Antibody substitutions against a bacterial dienelactone hydrolase domain

The site on this bacterial dienelactone hydrolase domain-containing protein posed a mixed chemical problem. Its short helices and loops placed aspartates and glutamates among prolines, aliphatic side chains and glycines with exposed backbone. A binder had to cover the nonpolar parts without stranding the carboxylates away from water or a polar partner.

The target sequence was: MPPGVTFHTSSTFDLRPFPRAELVYAGFSLGVLPAQKLAQARAGAQGARLFYSCVPVSEFGSAWPDGVPMQVHGMDADPIFAGEGDLDAARALVESTTTAELFLYPGDPHYFADSSLPSYDAAAAALLRHRTLAFLAIHPG

The starting antibody Fv was: VH: EVQLQESGAELMKPGASVKISCKATGYTFTSGSIEWIKQRPGHSLEWIGEIYPSSGKAYYNEKVKGKVTFTADASSNTAYMQLSSLTSEDSAVYYCARIYYRGRYWGQGTTLTVSS VL: DIELTQSPATLSVTPGDSVSLSCRASQSIGDILHWYQQKSHESPRLLIKYASTLESGIPSRFSGSGSGTDFTLSINSVETEDFGVYFCQQRLQRPKTFGGGTKLDIK

Here is the predicted structure of the unmutated complex.
Amino acid sequence: MPPGVTFHTSSTFDLRPFPRAELVYAGFSLGVLPAQKLAQARAGAQGARLFYSCVPVSEFGSAWPDGVPMQVHGMDADPIFAGEGDLDAARALVESTTTAELFLYPGDPHYFADSSLPSYDAAAAALLRHRTLAFLAIHPG
Amino acid sequence: EVQLQESGAELMKPGASVKISCKATGYTFTSGSIEWIKQRPGHSLEWIGEIYPSSGKAYYNEKVKGKVTFTADASSNTAYMQLSSLTSEDSAVYYCARIYYRGRYWGQGTTLTVSS
Amino acid sequence: DIELTQSPATLSVTPGDSVSLSCRASQSIGDILHWYQQKSHESPRLLIKYASTLESGIPSRFSGSGSGTDFTLSINSVETEDFGVYFCQQRLQRPKTFGGGTKLDIK
Repeated sequence: MPPGVTFHTSSTFDLRPFPRAELVYAGFSLGVLPAQKLAQARAGAQGARLFYSCVPVSEFGSAWPDGVPMQVHGMDADPIFAGEGDLDAARALVESTTTAELFLYPGDPHYFADSSLPSYDAAAAALLRHRTLAFLAIHPG
Repeated sequence: EVQLQESGAELMKPGASVKISCKATGYTFTSGSIEWIKQRPGHSLEWIGEIYPSSGKAYYNEKVKGKVTFTADASSNTAYMQLSSLTSEDSAVYYCARIYYRGRYWGQGTTLTVSS
Repeated sequence: DIELTQSPATLSVTPGDSVSLSCRASQSIGDILHWYQQKSHESPRLLIKYASTLESGIPSRFSGSGSGTDFTLSINSVETEDFGVYFCQQRLQRPKTFGGGTKLDIK
């Protein structure tokens, strides 16, 4: 059975539709905080996908859990992702963790995959979707 | 703790140049950017721009094109803003500021007075 | 450039009143809108981040709402220490613009 995926936004967070085990945690902007907390702390985490943000592993533990795949996605000139420390946290995570990947997209929009915003970048969003589907196909649980 | 400490008040004549400093402590100086914000008396806050100390890359508000230059010195953990060709319109409080891992930090402000 | 229009420019109230301050963006900024309070001769103080998330240490009488282009800061039962100027800021794209401010005065 494929693992469930939960979504975390910068303003809201709810995990009740999914069991505590066998989840892929996803976080968008501020929603990265609960997603990382759960992926680092909860037994049976199947993976994590972090969009537009990343915080240091040390916020929620000593290391990223062994065997839990994860990805961080962000624009390389995003004033939030690049300017507020998140990109450095993502680089440190990938450097210390063989199952972690960082995907950088050329440009500056935050929320580049949200088609309801003027920040939307159709080409980057399509690539992000492709990578999301590939991740979930490889890590079904 | 993260702290941003700015240089002291400046009294300058029109046409001169001034360099304001912002010393950062309590975080990795080369992580992310330091921003500069102007506030004239009785006016709103104006984002002037930012610098990334790691690369020296700077972004400026178009409104300050040619007026302002940012630099950073990683060996002293200090960012600088230079204002050139001063006029009375440059009289303001200038803040350095940043976000660092969800925290928002401001310098105490540097008052610049340009007076003949 | 994204313009932020705050209204009203000045709001005169008696302590105990509840108030709402408006910030409108010239284009959608999602939820990347922050609210600050500034008192005389002080640096701004962050109140609300990402439109509705209360900053640690800020009293719960402050709240924020909105997304896209229309945002509101609400103060339930204004206290004497709440008088000052309130600014909104968007950080979605450069320049990271501020609104013109709303001055909250005692009536």

Numbering runs sequentially along each chain and follows no antibody scheme. All structures and changes in binding came from computation, not experiment. Each variant was compared with the parent, meaning the best design up to that point.

Heavy-chain S31K, in CDR-H1, was predicted to be neutral. Ser31 had hydrogen-bonded to target Asp88, whereas lysine only rested against it and formed no salt bridge. Heavy-chain Tyr100 picked up a hydrogen bond to Asp88 and contacts with target Glu84 and Gly85, while the light chain lost some packing around target His110 and Tyr111. These shifts may have cancelled out, and the parent was unchanged.

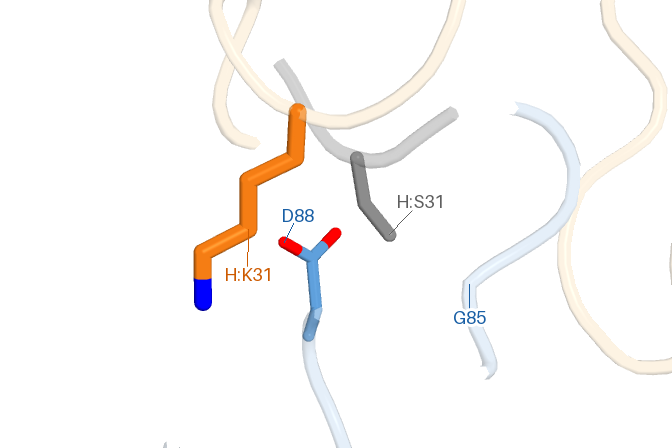
Heavy-chain S31K near target Gly85 and Asp88, with the old side chain gray, the new one orange and target residues blue, as in all the close-ups. Here and below, any dashes link polar atoms that lie close in one sampled model; the text counts only contacts that most of the models share.

Heavy-chain Y52I gave a poorer predicted binder. In CDR-H2, the tyrosine had lain across target Ala82 and Gly83, but isoleucine only grazed Ala82. A new hydrogen bond from heavy-chain Ser33 to the Gly83 backbone did not make up for it. A broad, flat ring probably covered these small residues better than a short branched chain could.

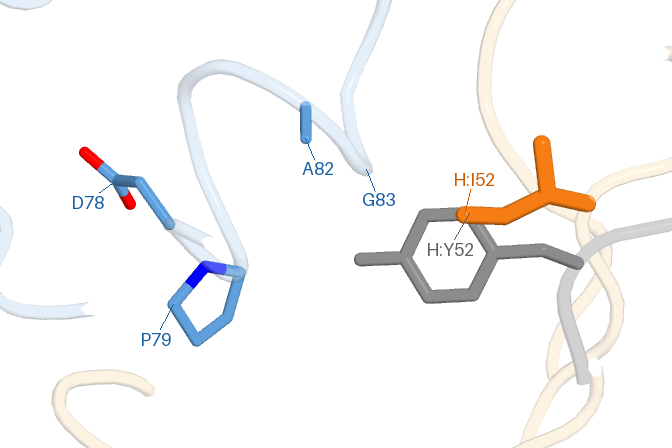
Heavy-chain Y52I with target Pro79, Ala82 and Gly83.

With heavy-chain S31A, predicted affinity was essentially unchanged. Alanine touched target Asp88 but could not hydrogen-bond to it, and nothing appeared elsewhere to compensate. The serine's bond therefore seemed to be worth little, as is common when water can take over as the partner.

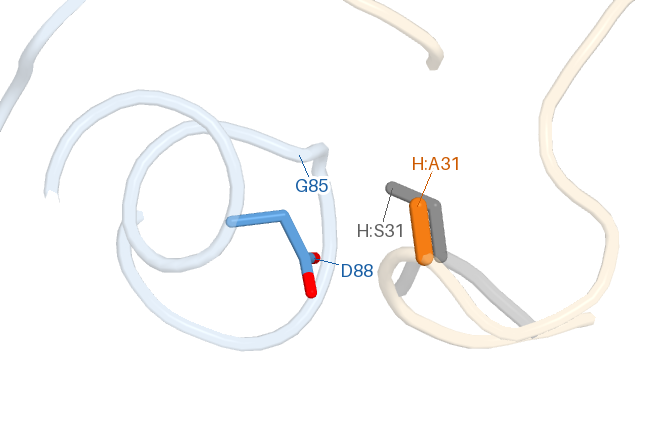
Heavy-chain S31A beside target Gly85 and Asp88.

Heavy-chain Y101L, in CDR-H3, was also computed to be neutral. Leucine preserved the tyrosine's packing against target Pro56 and Gly85 and its main-chain hydrogen bond with Glu84, and neighboring heavy-chain Tyr100 gained contact with Gly85. Nonpolar bulk on a well-placed backbone apparently sufficed. With no predicted gain, tyrosine stayed.

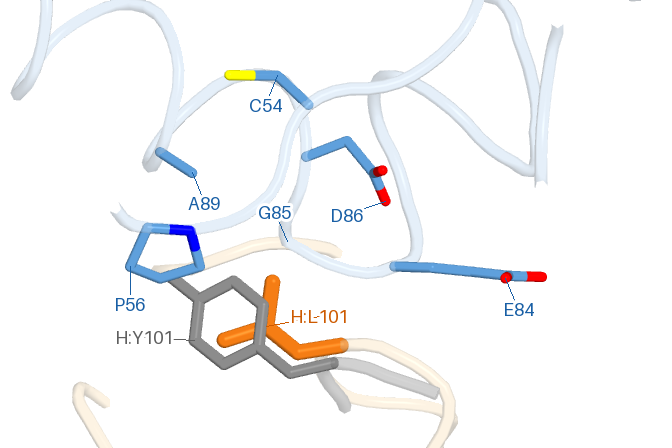
Heavy-chain Y101L among target Pro56, Glu84, Gly85 and Ala89.

Light-chain R94V was predicted to be strongly deleterious. This CDR-L3 arginine had hydrogen-bonded to the backbone of target Ala77 and lain against Pro79. With valine, the complex could no longer be modelled reliably, so there were no new contacts to interpret. Valine lacks arginine's reach, hydrogen-bond donors and positive charge, any of which could have mattered on this acidic surface.

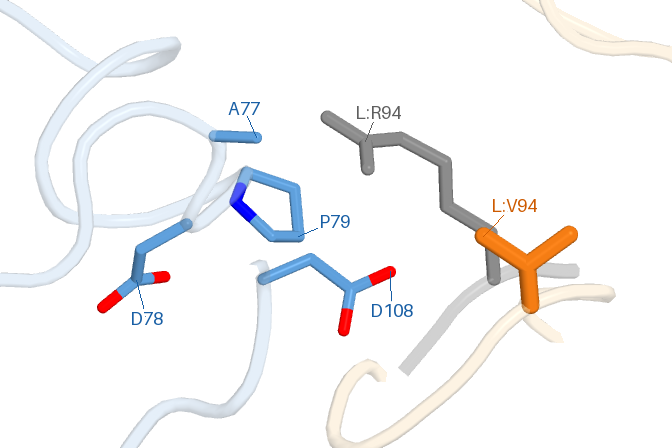
Light-chain R94V with target Ala77, Asp78, Pro79 and Asp108.

Heavy-chain Y100H left predicted affinity about where it was. The CDR-H3 tyrosine had only skimmed target Glu84, while histidine settled against Glu84 and Gly85. Heavy-chain Tyr52 also gained a hydrogen bond to the target Gly83 backbone, and heavy-chain Tyr101 reached target Asp86. The added contacts brought no evident benefit, and histidine was not adopted.

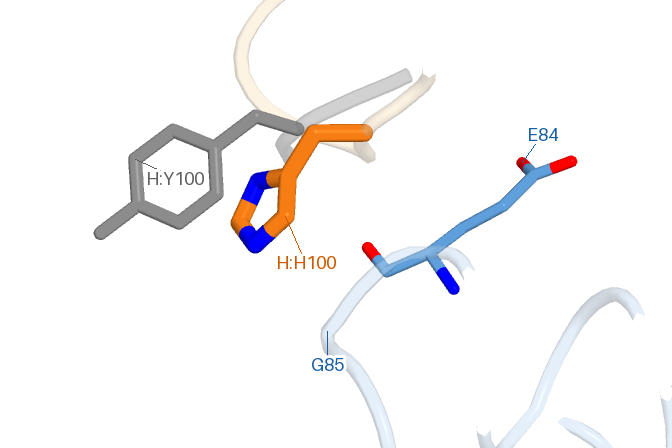
Heavy-chain Y100H next to target Glu84 and Gly85.

Light-chain D31S and L92R together were computed to be unfavorable. Asp31, in CDR-L1, had both touched and hydrogen-bonded to target Tyr111, but serine held no consistent contact. In CDR-L3, Leu92 had been only loosely associated with the target, whereas arginine lay against Tyr111 and hydrogen-bonded to Ser119. Light-chain Tyr50 gained a hydrogen bond to target Glu84 as well. Losing the aspartate's interactions or placing a charge against the ring could have been the cost, but the pair did not distinguish them.

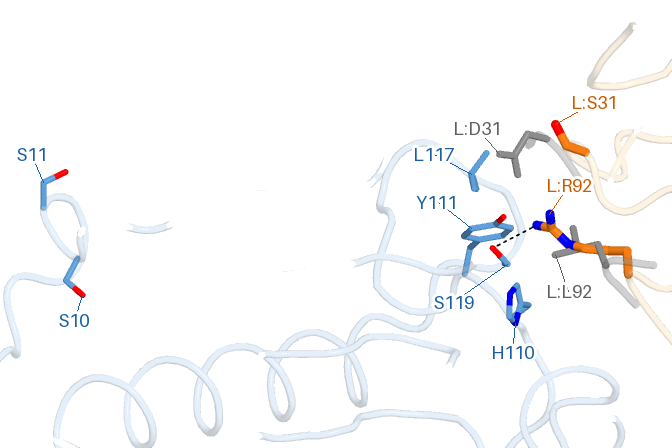
Light-chain D31S and L92R around target His110, Tyr111, Leu117 and Ser119.

Heavy-chain S31T was neither a better nor a poorer predicted binder. Despite retaining a hydroxyl, threonine contacted target Asp88 without a hydrogen bond. Heavy-chain Tyr52 bonded to the target Gly83 backbone and heavy-chain Tyr100 met target Glu84 and Gly85, while light-chain Asp31 lost its packing against target Tyr111. Serine remained, although it again looked dispensable.

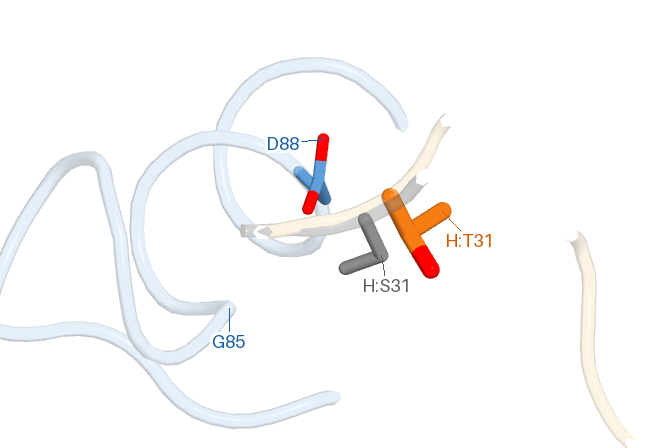
Heavy-chain S31T beside target Gly85 and Asp88.

Combining heavy-chain Y101G with light-chain R94E made predicted affinity much lower. No dependable binding orientation emerged. Glycine removed the side chain that had covered target Pro56 and Gly85, and may have loosened CDR-H3. Glutamate replaced the arginine serving target Ala77 and Pro79 with a negative charge near Asp78 and Asp108. The R94V result suggested that losing arginine could have been enough, so the cost of glycine alone remained unknown.

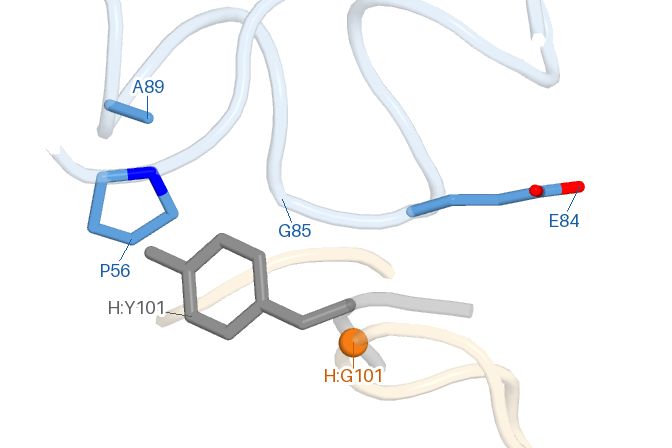
Heavy-chain Y101G, overlaid on the parent's pose, with target Pro56, Glu84, Gly85 and Ala89.

For heavy-chain S31R, predicted affinity was lower. Arginine might have paired with target Asp88, but it merely leaned against it. Heavy-chain Tyr52 and Tyr100 gained interactions with target Gly83 and Gly85, respectively, and light-chain Gln27 reached target Pro118, while light-chain Asp31 lost packing against target Tyr111. Similar shifts had accompanied neutral variants, and lysine had been tolerated, so neither the contacts nor charge alone explained the decline.

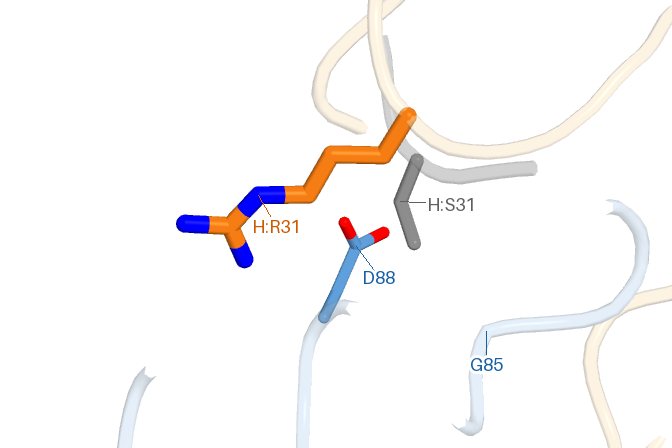
Heavy-chain S31R near target Gly85 and Asp88.

Light-chain Y50L, in CDR-L2, was a poorer predicted binder. Leucine still contacted target Leu30, as tyrosine had, but heavy-chain Tyr101 lost target Pro56 and touched target Leu33 instead. The ring may have helped position the neighboring CDR-H3, a job that leucine's hydrophobicity did not replace.

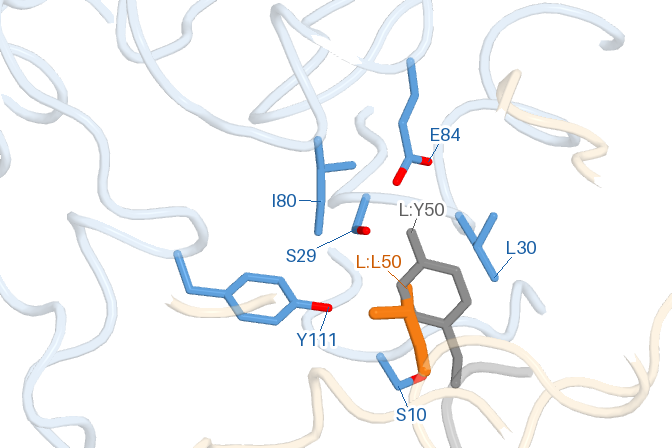
Light-chain Y50L with target Leu30, Ile80, Glu84 and Tyr111.

Light-chain L92I was predicted to be beneficial and became the new parent. Both isomers made only glancing contact with target Pro79, His110, Tyr111 and Ser119, so the contacts offered no explanation. Branching closer to the backbone may have steadied CDR-L3 near Arg94.

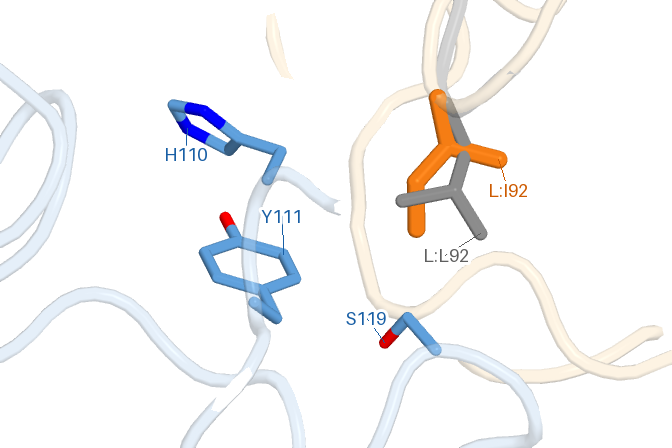
Light-chain L92I near target His110, Tyr111 and Ser119.

On that parent, heavy-chain S31A plus S33N was computed to be unfavorable. Alanine again gave up the hydrogen bond to target Asp88. Asparagine kept the main-chain bond that Ser33 had made with target Gly83 and added packing against that glycine, while heavy-chain Tyr101 gained contact with target Val55. Because S31A alone had been neutral on the earlier parent, asparagine was the likelier cause, perhaps by crowding a close backbone approach. Both serines stayed.

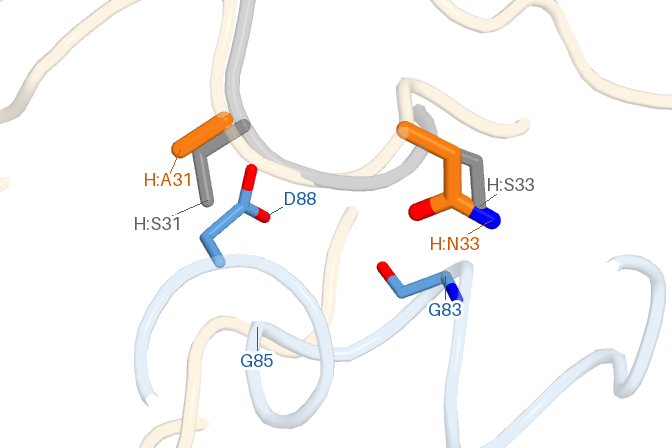
Heavy-chain S31A and S33N with target Gly83, Gly85 and Asp88.

Light-chain T53I yielded a better predicted binder and was carried forward with L92I. In CDR-L2, threonine had rested against target Leu30, yet isoleucine only brushed it, so added contact could not account for the gain. Removing a hydroxyl from beside a nonpolar side chain may have reduced the cost of displacing water.

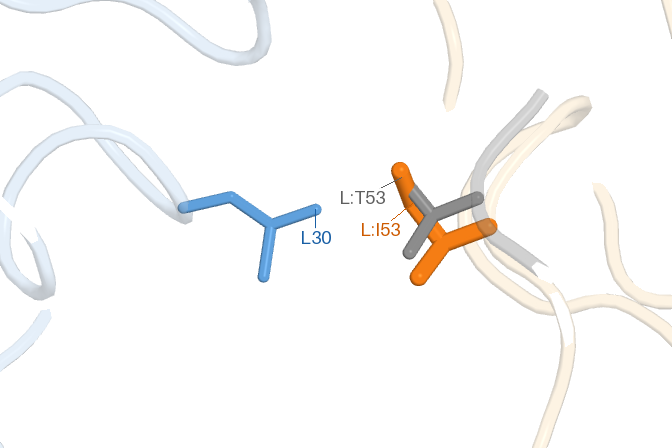
Light-chain T53I beside target Leu30.

Predicted affinity was higher with light-chain S28T and G30V, and both were kept. These CDR-L1 positions had hardly reached the target. Threonine now met target Pro118, and valine lay against target Tyr111 and Leu117, plausibly covering a nonpolar patch that serine and glycine had left open. In the heavy chain, Tyr100 gained contact with target Glu84 and Gly85, Ser31 lost its bond to target Asp88, and Arg102 moved from target Leu30 toward Glu59. Neither substitution was tested alone, so the credit belonged to the pair.

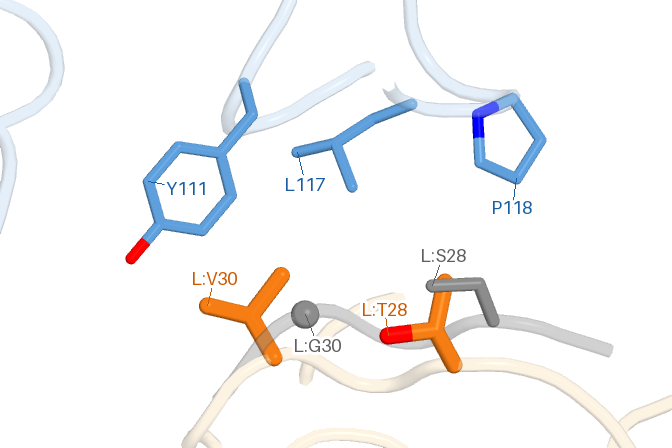
Light-chain S28T and G30V with target Tyr111, Leu117 and Pro118.

That variant was the best overall and a far better predicted binder than the start, carrying light-chain S28T, G30V, T53I and L92I with an unchanged heavy chain. In its confidently modelled interface, light-chain Ile53 and Ile92 now packed against target Leu30 and Tyr111, respectively. Heavy-chain Arg102 formed a salt bridge with target Glu59 in place of Asp86, and target Asp88 accepted hydrogen bonds from heavy-chain Tyr100 and the Gly32 backbone.

The final sequence was: VH: EVQLQESGAELMKPGASVKISCKATGYTFTSGSIEWIKQRPGHSLEWIGEIYPSSGKAYYNEKVKGKVTFTADASSNTAYMQLSSLTSEDSAVYYCARIYYRGRYWGQGTTLTVSS VL: DIELTQSPATLSVTPGDSVSLSCRASQTIVDILHWYQQKSHESPRLLIKYASILESGIPSRFSGSGSGTDFTLSINSVETEDFGVYFCQQRIQRPKTFGGGTKLDIK

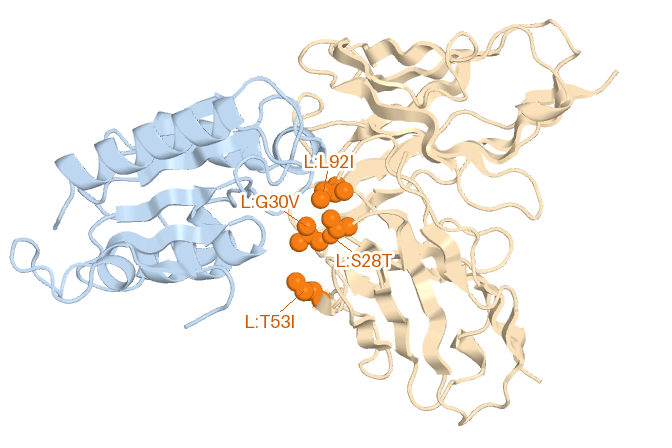
The final complex, with the target pale blue, the binder pale orange and side chains that differ from the start as orange spheres.

Taken together, the predictions favored modest, branched, mostly nonpolar light-chain residues: Thr28 and Val30 as a pair, plus Ile92, around target Tyr111, Leu117 and Pro118, and Ile53 beside target Leu30. They also favored keeping light-chain Arg94 at target Ala77 and Pro79, light-chain Tyr50 at target Leu30, and heavy-chain Tyr52 over target Ala82 and Gly83. The center rested on main-chain bonds from heavy-chain positions 33 and 101 to target Gly83 and Glu84, with a small residue apparently preferred at 33 and either tyrosine or leucine accepted at 101. Salt bridges from light-chain Arg91 and heavy-chain Arg102 served the acidic residues, although neither position was varied. The changes to avoid were replacing light-chain Arg94, trading the tyrosines at light-chain 50 or heavy-chain 52 for aliphatic residues, and assuming that a nearby carboxylate would reward added positive charge, which brought no predicted gain at heavy-chain position 31.